# Learning a nanobody interface one change at a time: an NPCBM/NEW2 domain from Kribbella

The target is an NPCBM/NEW2 domain-containing protein from the bacterium Kribbella; the sequence shown may be one domain of it. The binder is a nanobody, a single antibody domain that reaches its target mainly through three loops, CDR1, CDR2 and CDR3. Residues are counted sequentially along each chain, not by an antibody numbering scheme.

Target sequence: MTLSKIFKYPDTWRDGRYDIADRKQVPGVGGLILGCGDLDPAILELRLANNFSKLKLEFGQSNSSESSDQTLAVRIDANGQYRDQKSVKLNQIAAFEIPVQKVNALKISVYLKETPDCGGFGSAEAVLTNMVLS

Starting binder sequence: QVQLQESGGGLVQPGGSLRLSCAASGTAVSDLYLGWYRQAPGKERELVASITISGRTLYAESVEGRFTISRDNVKNTLYLQMNSLKPEDTAMYYCRDLWNKSWGQGTQVTVSS

The two are predicted to dock like this:
């Protein structure tokens, strides 16, 4: 089972190589996050079909983000139930390790914290990288 | 690289309507992640509306229900239909390729009696 068959992300996100924090050209998937807060999060999905026991991933902001003062939130729900949430500012990397035994579907929600209006001039580019299922 | 050129701005009374156009060249609008931004005097630019490659739209709360973003693949043009215009909609309006961060030159919209 390949990752491309179980991992879906929005059409505004692209596979690529990204500079995050002090890391250069890391492979990952990135997308532009506009400031609508949690009213319109970017949604990434994994269809795990109870085939895995652990998910690892890392999350950061691309160094090409236009704003340096934005905080991204990453929330993980498994089978519709909250599991974890972390925030990351520019130059930070958040790491997740989530038990996924008996998990059929996992949802990753990405948004800008406390930005209730949709976007200003600045925005943040979220990057998910180093995703491992075991 | 995509080139973007806005048109359709002007002077209009409160309650009126305008349609802005953003002609694209170099790439099909159906392959772009596009948006309209505006900048009022003394303020930062703000997002007004966006449309994804698949056609999903997003609107700023201040314009939802009054403005409509759309595109025409034959004319290779992005549109912003603005209805029920208010004085607070007065701004320079820009179209933008959101992924590649390139801008048009802007078109002025002025809403006053």
């Amino acid at each position: 089972m390949t990752l491309s068959k179980i991992f879906k992300y929005p059409d505004t996100w692209r596979d690529g190589r990204y500079d995050i924090a002090d890391r250069k050209q890391v492979p990952g998937v990135g997308g532009l996050i506009l400031g609508c807060g949690d009213l319109d999060p970017a949604i990434l999905e994994l269809r795990l079909a109870n085939n895995f026991s652990k998910l690892k991933l890392e999350f950061g902001q691309s160094n090409s983000s236009e704003s340096s003062d934005q905080t991204l939130a990453v929330r993980i729900d498994a089978n519709g139930q909250y599991r974890d949430q972390k925030s990351v500012k520019l130059n930070q990397i958040a790491a997740f390790e989530i038990p996924v035994q008996k998990v059929n579907a996992l949802k990753i929600s990405v948004y800008l914290k406390e930005t209730p209006d949709c976007g200003g001039f600045g925005s943040a580019e979220a990057v998910l990288t180093n995703m491992v299922l075991s | 690289q995509v080139q973007l050129q806005e048109s359709g701005g002007g002077l209009v009374q409160p309650g009126g309507s305008l349609r802005l156009s953003c002609a694209a060249s170099g790439t099909a609008v159906s392959d772009l992640y596009l948006g309209w931004y505006r900048q009022a005097p003394g303020k930062e630019r703000e997002l007004v509306a966006s449309i994804t490659i698949s056609g999903r739209t997003l609107y700023a709360e201040s314009v939802e229900g009054r403005f409509t973003i759309s595109r025409d693949n034959v004319k290779n043009t992005l549109y912003l239909q603005m209805n029920s215009l208010k004085p607070e909609d007065t701004a320079m309006y820009y179209c933008r390729d959101l992924w590649n961060k390139s801008w048009g030159q802007g078109t002025q919209v002025t809403v006053s009696s």

Structures and binding outcomes alike are computed, not measured, so every verdict here is a prediction.

The site mixes several kinds of chemistry. Target D11 and E66 are acidic, and R14 is basic. L32, L34 and L39 offer greasy surface, with W13 and F121 adding aromatic rings. T12 and S64 are small and polar. The starting binder has no confidently predicted pose here, so its contacts cannot be described. Each round below makes one or two changes to the best design so far, called the reference.

1. Round 1 makes the change S54G in CDR2. Bottom line on S54G: predicted binding is unaffected. Serine has a small polar side chain, while glycine has none and leaves the loop more flexible. Neither version has a confident pose, so the contacts cannot say why the swap makes so little difference. The starting binder remains the reference.

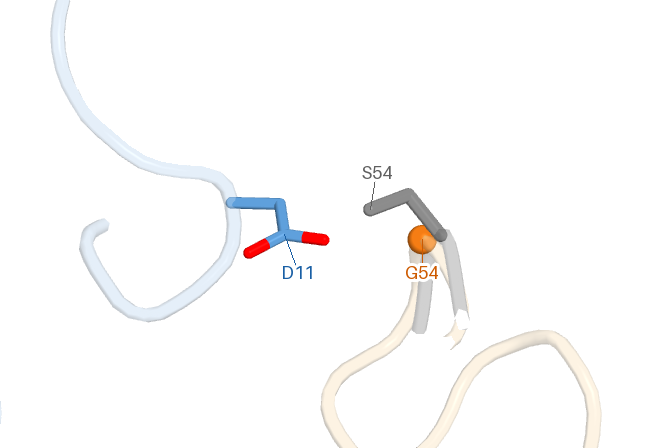
Binder S54G near target D11, with the old side chain in gray, the new residue in orange and the target residue in blue. The close-ups each come from a single predicted structure, whose polar contacts are dashed; the discussion ignores those that don't recur across predictions.

2. Round 2 makes the change W99Q in CDR3. The predicted effect of W99Q on binding is plainly detrimental. Tryptophan is large and aromatic; glutamine is smaller, polar and better suited to water. Losing a broad greasy surface may be the cost, but that is an inference from chemistry alone, since neither version can be placed confidently. The starting binder stays as the reference.

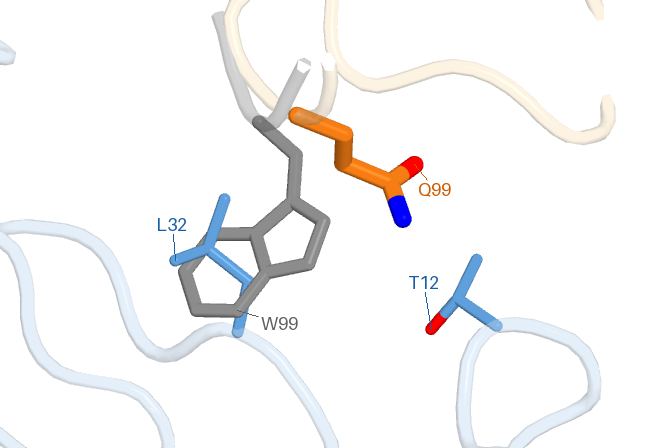
Binder W99Q near target T12 and L32, with the old binder laid onto the new pose.

3. Round 3 makes the change S50T in CDR2. Due to S50T, the modelled interaction is plainly reinforced. S50 has no confident placement, whereas T50 makes light contact with target L34. Threonine keeps serine's hydroxyl and adds a methyl group, which may suit a leucine slightly better. So faint a contact hardly accounts for the whole gain. The design with T50 becomes the reference.

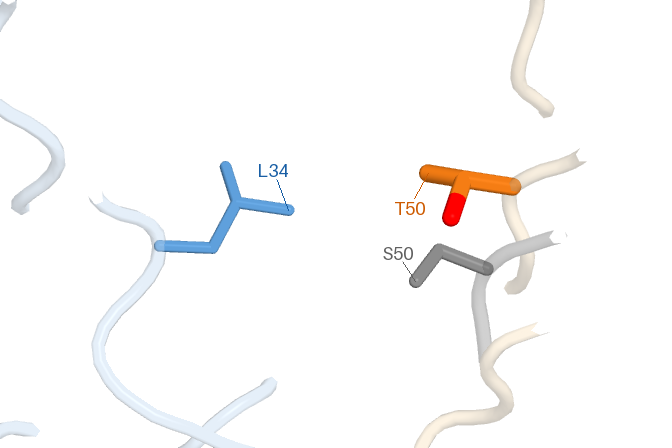
Binder S50T near target L34.

4. Round 4 makes two changes in CDR3, L98V and N100D. Predicted binding to the target after L98V and N100D: greatly reduced, tentatively. In the reference, L98 rests against target L32 and N100 hydrogen-bonds to target R14. With both changes, neither residue has a confident placement. Valine's smaller greasy side chain may be part of the problem. An acid at position 100 might be expected to suit R14, so charge does not explain the loss, and the two changes cannot be separated. The reference keeps L98 and N100.

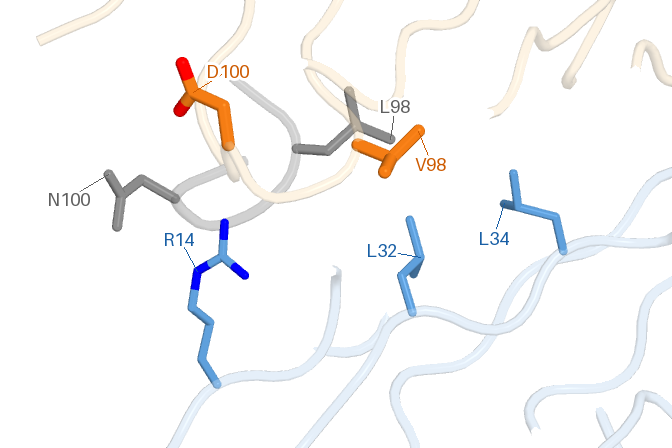
Binder L98V and N100D near target R14, L32 and L34.

5. Round 5 makes two changes in CDR2, T52D and S54P. T52D and S54P together are predicted to weaken binding to the target severely. In the reference, T52 hydrogen-bonds to target D11 and also touches T12, while S54 bonds to D11 through both its backbone and its side chain. The variant has no confident pose. A likely factor is that D52 brings a negative charge towards the negative D11, though P54 may contribute as much. The reference is unchanged.

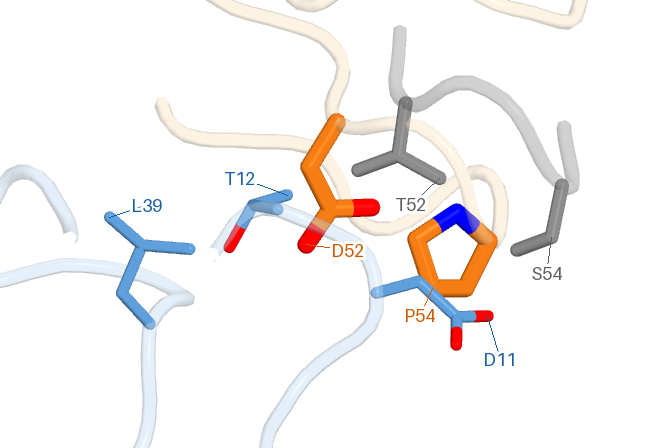
Binder T52D and S54P near target D11, T12 and L39.

6. Round 6 makes the change Y33A in CDR1. Bottom line on Y33A: predicted binding is much poorer. In the reference, the Y33 ring lies against target T12. Alanine offers only a methyl group, and the variant has no confident pose. Because this is a single change, the predicted loss belongs to position 33, and the missing aromatic surface is the probable reason. Y33 stays in the reference.

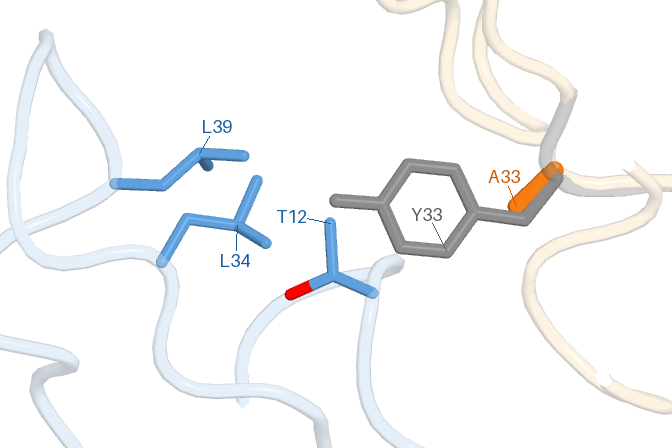
Binder Y33A near target T12, L34 and L39, with the variant laid onto the earlier design's pose.

7. Round 7 makes two changes in CDR2, T50L and I53R. The predicted effect of T50L and I53R on binding is plainly favorable. T50 only grazes target L34; L50 instead settles against target L39, a greasy side chain meeting another. Position 53 has a slight contact with target D11 before and after, but arginine now brings a positive charge near that acid. S54 also gains contact with D11, while K101 gives up a hydrogen bond to target S64. Both changes look chemically sensible, yet neither can claim the gain alone. The design with L50 and R53 becomes the reference.

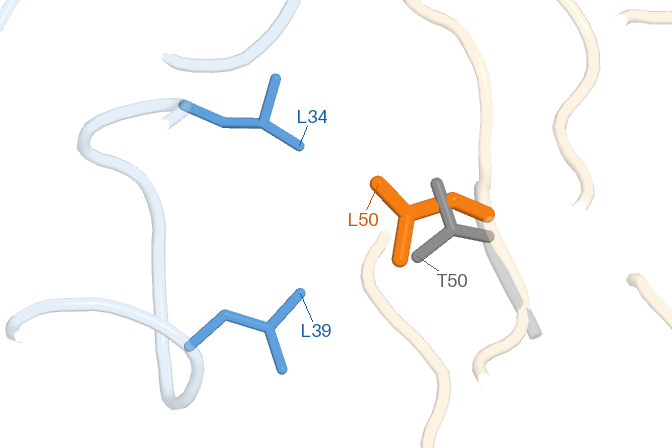
Binder T50L near target L34 and L39.

8. Round 8 makes two changes in CDR2, S54T and R56N. Due to S54T and R56N, the modelled interaction is severely undermined. T54 keeps all of S54's contacts with target D11, including both hydrogen bonds. The visible difference is at position 56, where R56 forms a salt bridge with D11 and N56 merely brushes it. Asparagine carries no charge, so the lost ion pair is the likelier cause, although S54T is not cleared by this test. The reference keeps S54 and R56.

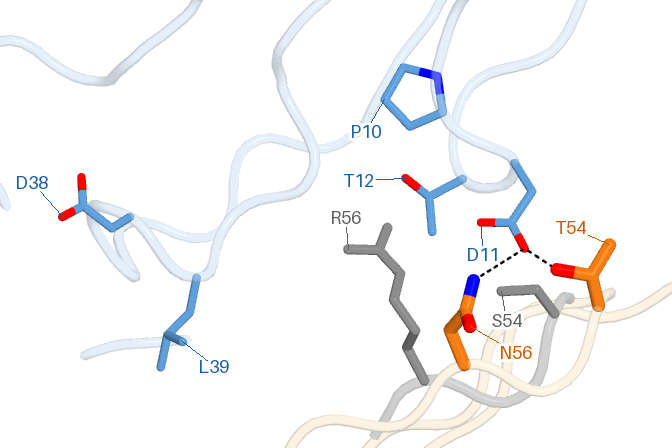
Binder S54T and R56N near target P10, D11, T12, D38 and L39.

9. Round 9 makes the change T52R in CDR2. Predicted binding to the target after T52R: greatly reduced, tentatively. In the reference, T52 hydrogen-bonds to target D11 and sits against T12. Arginine should be attracted to D11 by charge, yet the variant has no confident pose. Its much longer, bulkier side chain may not fit where threonine does. As a single change, this ties the predicted loss to position 52. The reference keeps T52.

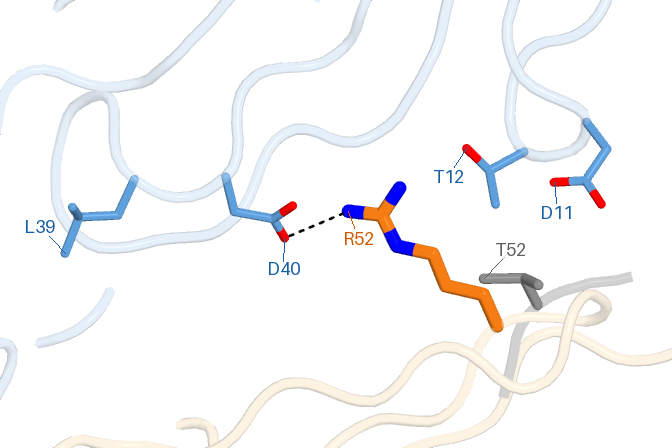
Binder T52R near target D11, T12, L39 and D40.

10. Round 10 makes two changes, Y59D in CDR2 and R96D in CDR3. Y59D and R96D together are predicted to weaken binding to the target severely. Y59 has no steady contact with the target, whereas R96 forms a salt bridge with target E66. Aspartate at 96 would set two negative charges near each other, a probable reason for the loss. Y59D could still matter indirectly, and the variant has no confident pose to settle it. The reference stands.

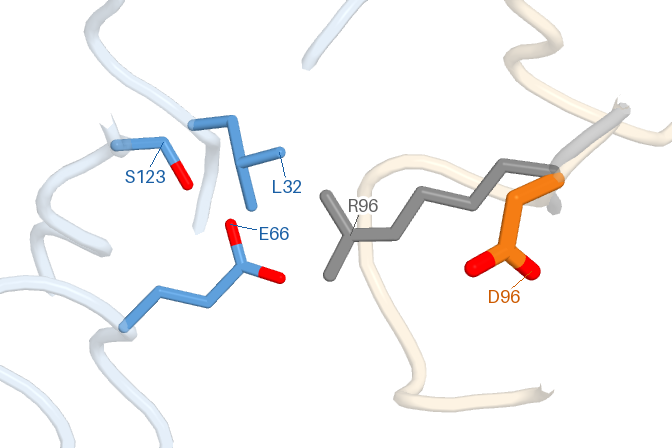
Binder R96D near target L32, E66 and S123, with the variant laid onto the earlier design's pose.

11. Round 11 makes two changes in CDR2, R56G and L58F. Bottom line on R56G and L58F: predicted binding is much poorer. R56 holds its salt bridge with target D11, and L58 lies against target C36, G37 and L39. Neither new residue is placed confidently. Glycine cannot replace arginine's charge, which is a plausible reason for the loss; whether the bulkier F58 adds to it is unclear. The reference keeps R56 and L58.

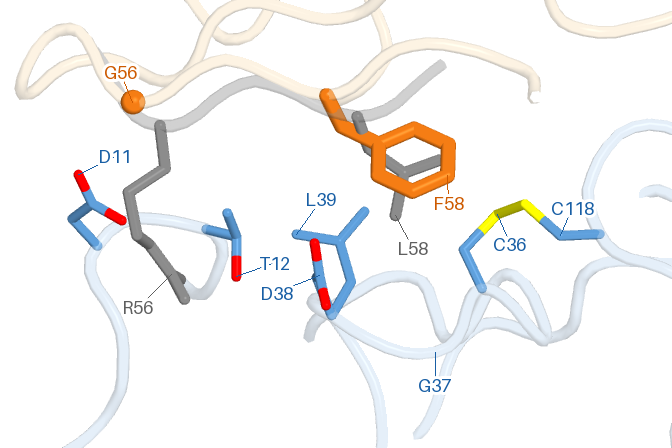
Binder R56G and L58F near target D11, T12, C36, G37, D38, L39 and C118.

12. Round 12 makes two changes, R53K in CDR2 and R96K in CDR3. The predicted effect of R53K and R96K on binding is neutral. K53 has the same faint contact with target D11 as R53, and K96 preserves the salt bridge with target E66. Y33 also picks up contact with target L32. Lysine and arginine are both long and positively charged, which probably explains the similar result. The reference retains R53 and R96.

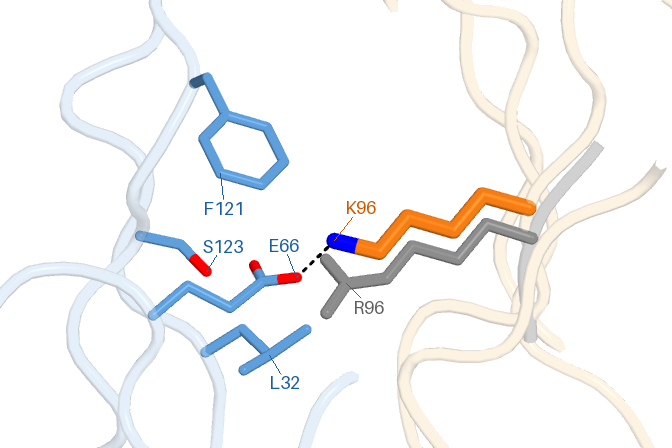
Binder R96K near target L32, E66, F121 and S123.

13. Round 13 makes two changes, Y33F in CDR1 and L58H in CDR2. Due to Y33F and L58H, the modelled interaction is plainly reinforced. Y33 touches target T12; F33 touches T12 and also L32 and L34. L58 rests on target C36, G37 and L39, whereas H58 meets C36 and C118. Framework residue L47 gains contact with C118, while T52 loses its contact with T12. Phenylalanine lacks tyrosine's hydroxyl and may suit the two leucines better, but the gain belongs to the pair. The design with F33 and H58 becomes the reference.

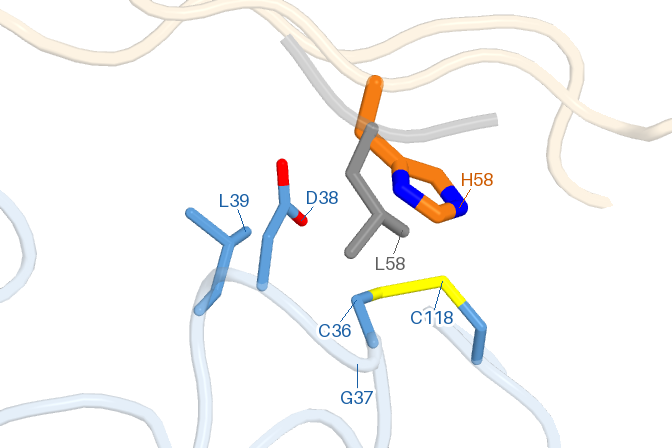
Binder L58H near target C36, G37, D38, L39 and C118.

14. Round 14 makes two changes in CDR3, L98E and K101P. Predicted binding to the target after L98E and K101P: greatly reduced, tentatively. L98 lies against target L32 and L34, and K101 sits beside target S64 and E66. Neither replacement has a confident placement. A charged glutamate is poorly suited to a pair of leucines, which may explain much of the loss. Proline also removes lysine's positive charge near E66, so the blame cannot be divided. The reference is kept.

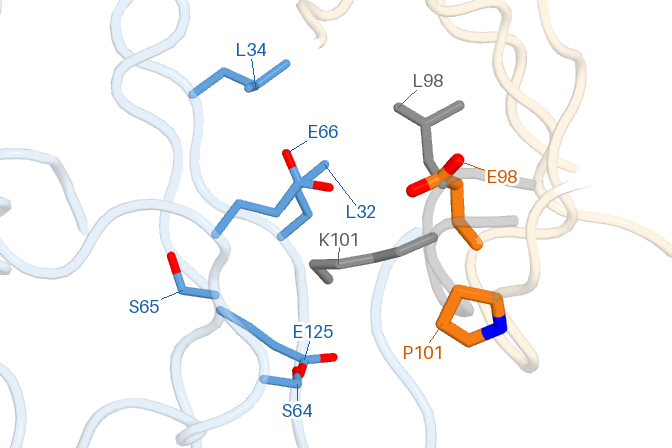
Binder L98E and K101P near target L32, L34, S64, S65, E66 and E125.

15. Round 15 makes two changes, R53D in CDR2 and W99A in CDR3. R53D and W99A together are predicted to weaken binding to the target severely. R53 lightly touches target D11, W13 and R14. W99 does more: it hydrogen-bonds to the backbone of target T12 and lies against T12, W13, R14 and L32. Alanine can supply neither that side-chain bond nor the aromatic surface, a likely reason for the loss, though D53 also puts an acid near D11. The reference keeps R53 and W99.

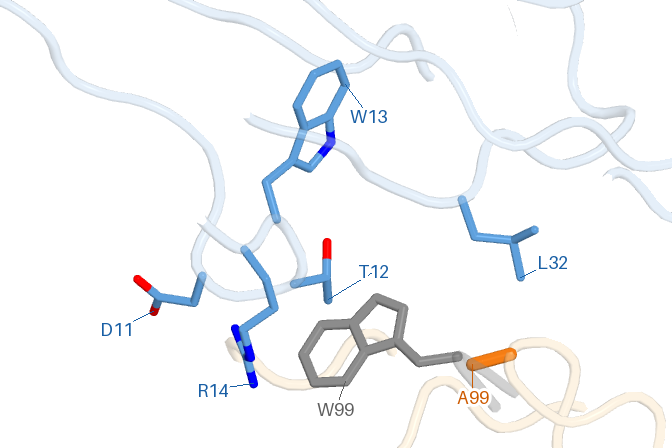
Binder W99A near target D11, T12, W13, R14 and L32.

16. Round 16 makes two changes in CDR2, R53Y and H58F. Bottom line on R53Y and H58F: predicted binding is much poorer. Locally, contacts seem to grow: Y53 gains a backbone-to-backbone hydrogen bond with target D11 and fuller contact with T12, W13 and R14, while F58 adds D38 to its contacts with C36 and C118. Elsewhere, S54 loses its backbone bond to D11 and W99 loses its bond to T12. Those losses may outweigh the gains, but the contacts do not fully explain so large a drop. The reference stays put.

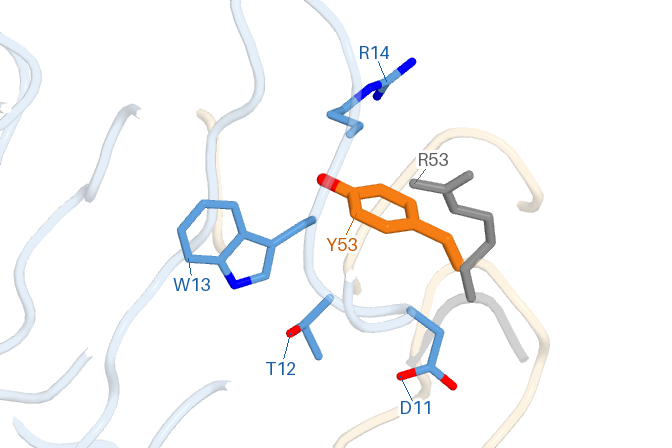
Binder R53Y near target D11, T12, W13 and R14.

17. Round 17 makes two changes, R53I in CDR2 and L98F in CDR3. The predicted effect of R53I and L98F on binding is strongly detrimental. F98 still touches target L32 and L34, and I53 still grazes D11. However, W99 loses its hydrogen bond to the T12 backbone, and N100 loses its bond to target R14. The bulkier ring at 98 may disturb these neighbors, but the loss of positive charge at 53 is an equally open explanation. The reference keeps R53 and L98.

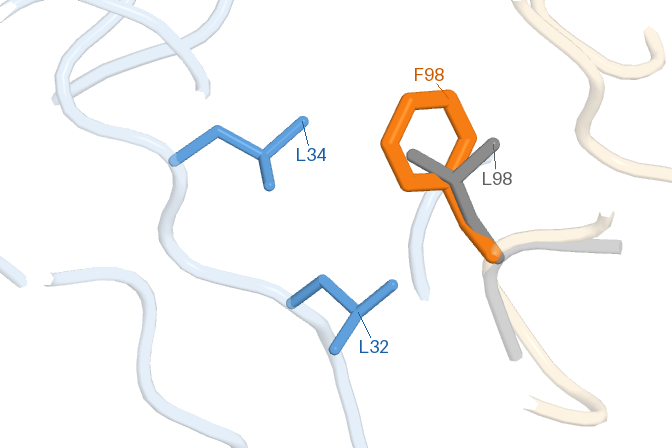
Binder L98F near target L32 and L34.

18. Round 18 makes two changes in CDR2, L50V and S54K. Due to L50V and S54K, the modelled interaction is plainly undermined. L50 has light contacts with target L34, C36 and L39; V50 keeps only a slight one with L39. K54 retains the backbone bond to target D11 but loses the side-chain bond. T52 and H58 gain contacts with T12 and L39, respectively. Valine's smaller greasy surface may contribute, though the two changes remain entangled. The reference keeps L50 and S54.

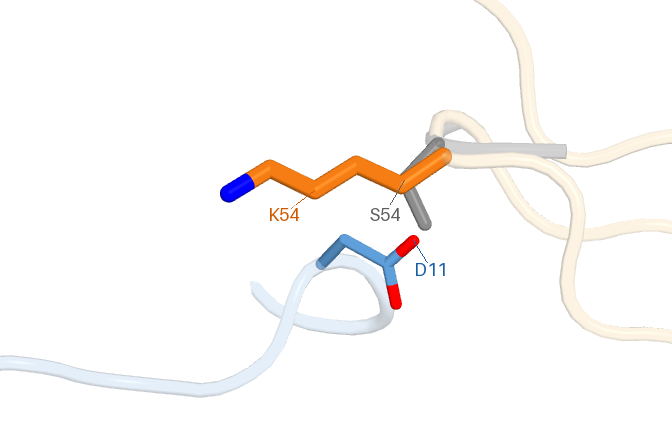
Binder S54K near target D11.

The best design overall is therefore the one from round 13, carrying F33, L50, R53 and H58. It is predicted to bind far better than the starting binder, with a moderately confident interface.

Final binder sequence: QVQLQESGGGLVQPGGSLRLSCAASGTAVSDLFLGWYRQAPGKERELVALITRSGRTHYAESVEGRFTISRDNVKNTLYLQMNSLKPEDTAMYYCRDLWNKSWGQGTQVTVSS

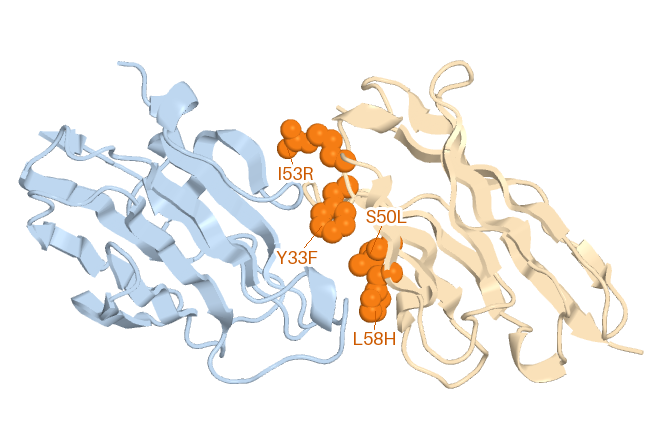
The whole final complex, with the target in pale blue, the binder in pale orange and the side chains that differ from the start as orange spheres.

What does this target want from a binder? Around target D11, the predictions favor small, polar T52 and S54 beside positively charged R56. T52 is the best supported, because T52R alone is costly. The evidence for S54 and R56 comes mostly from paired changes; S54G alone was neutral in the starting binder, where no pose could be trusted. At position 53, arginine and lysine fare alike, while acidic, aromatic and greasy replacements all appear in losing pairs.

Across the greasy patch, the predictions favor an aromatic residue at 33, leucine at 98 and tryptophan at 99. Y33A and W99Q each do harm alone. Valine, glutamate and phenylalanine at 98 all fall in losing pairs, so both size and polarity may matter there. Leucine at 50 and histidine at 58 belong to the best design, but their separate contributions are untested.

Near target E66, a positive charge at 96 is favored: lysine can stand in for arginine, while aspartate appears in a losing pair. N100 and K101 offer contacts with R14 and with S64 and E66, though neither has been tested alone. Framework residues Y37, L47 and W103 complete the modelled interface at G119, C118 and F121.

The predictions therefore advise against adding acids beside D11 or E66, trimming the aromatic side chains, or placing bulk at position 52. They also show that keeping or adding local contacts does not guarantee better predicted binding.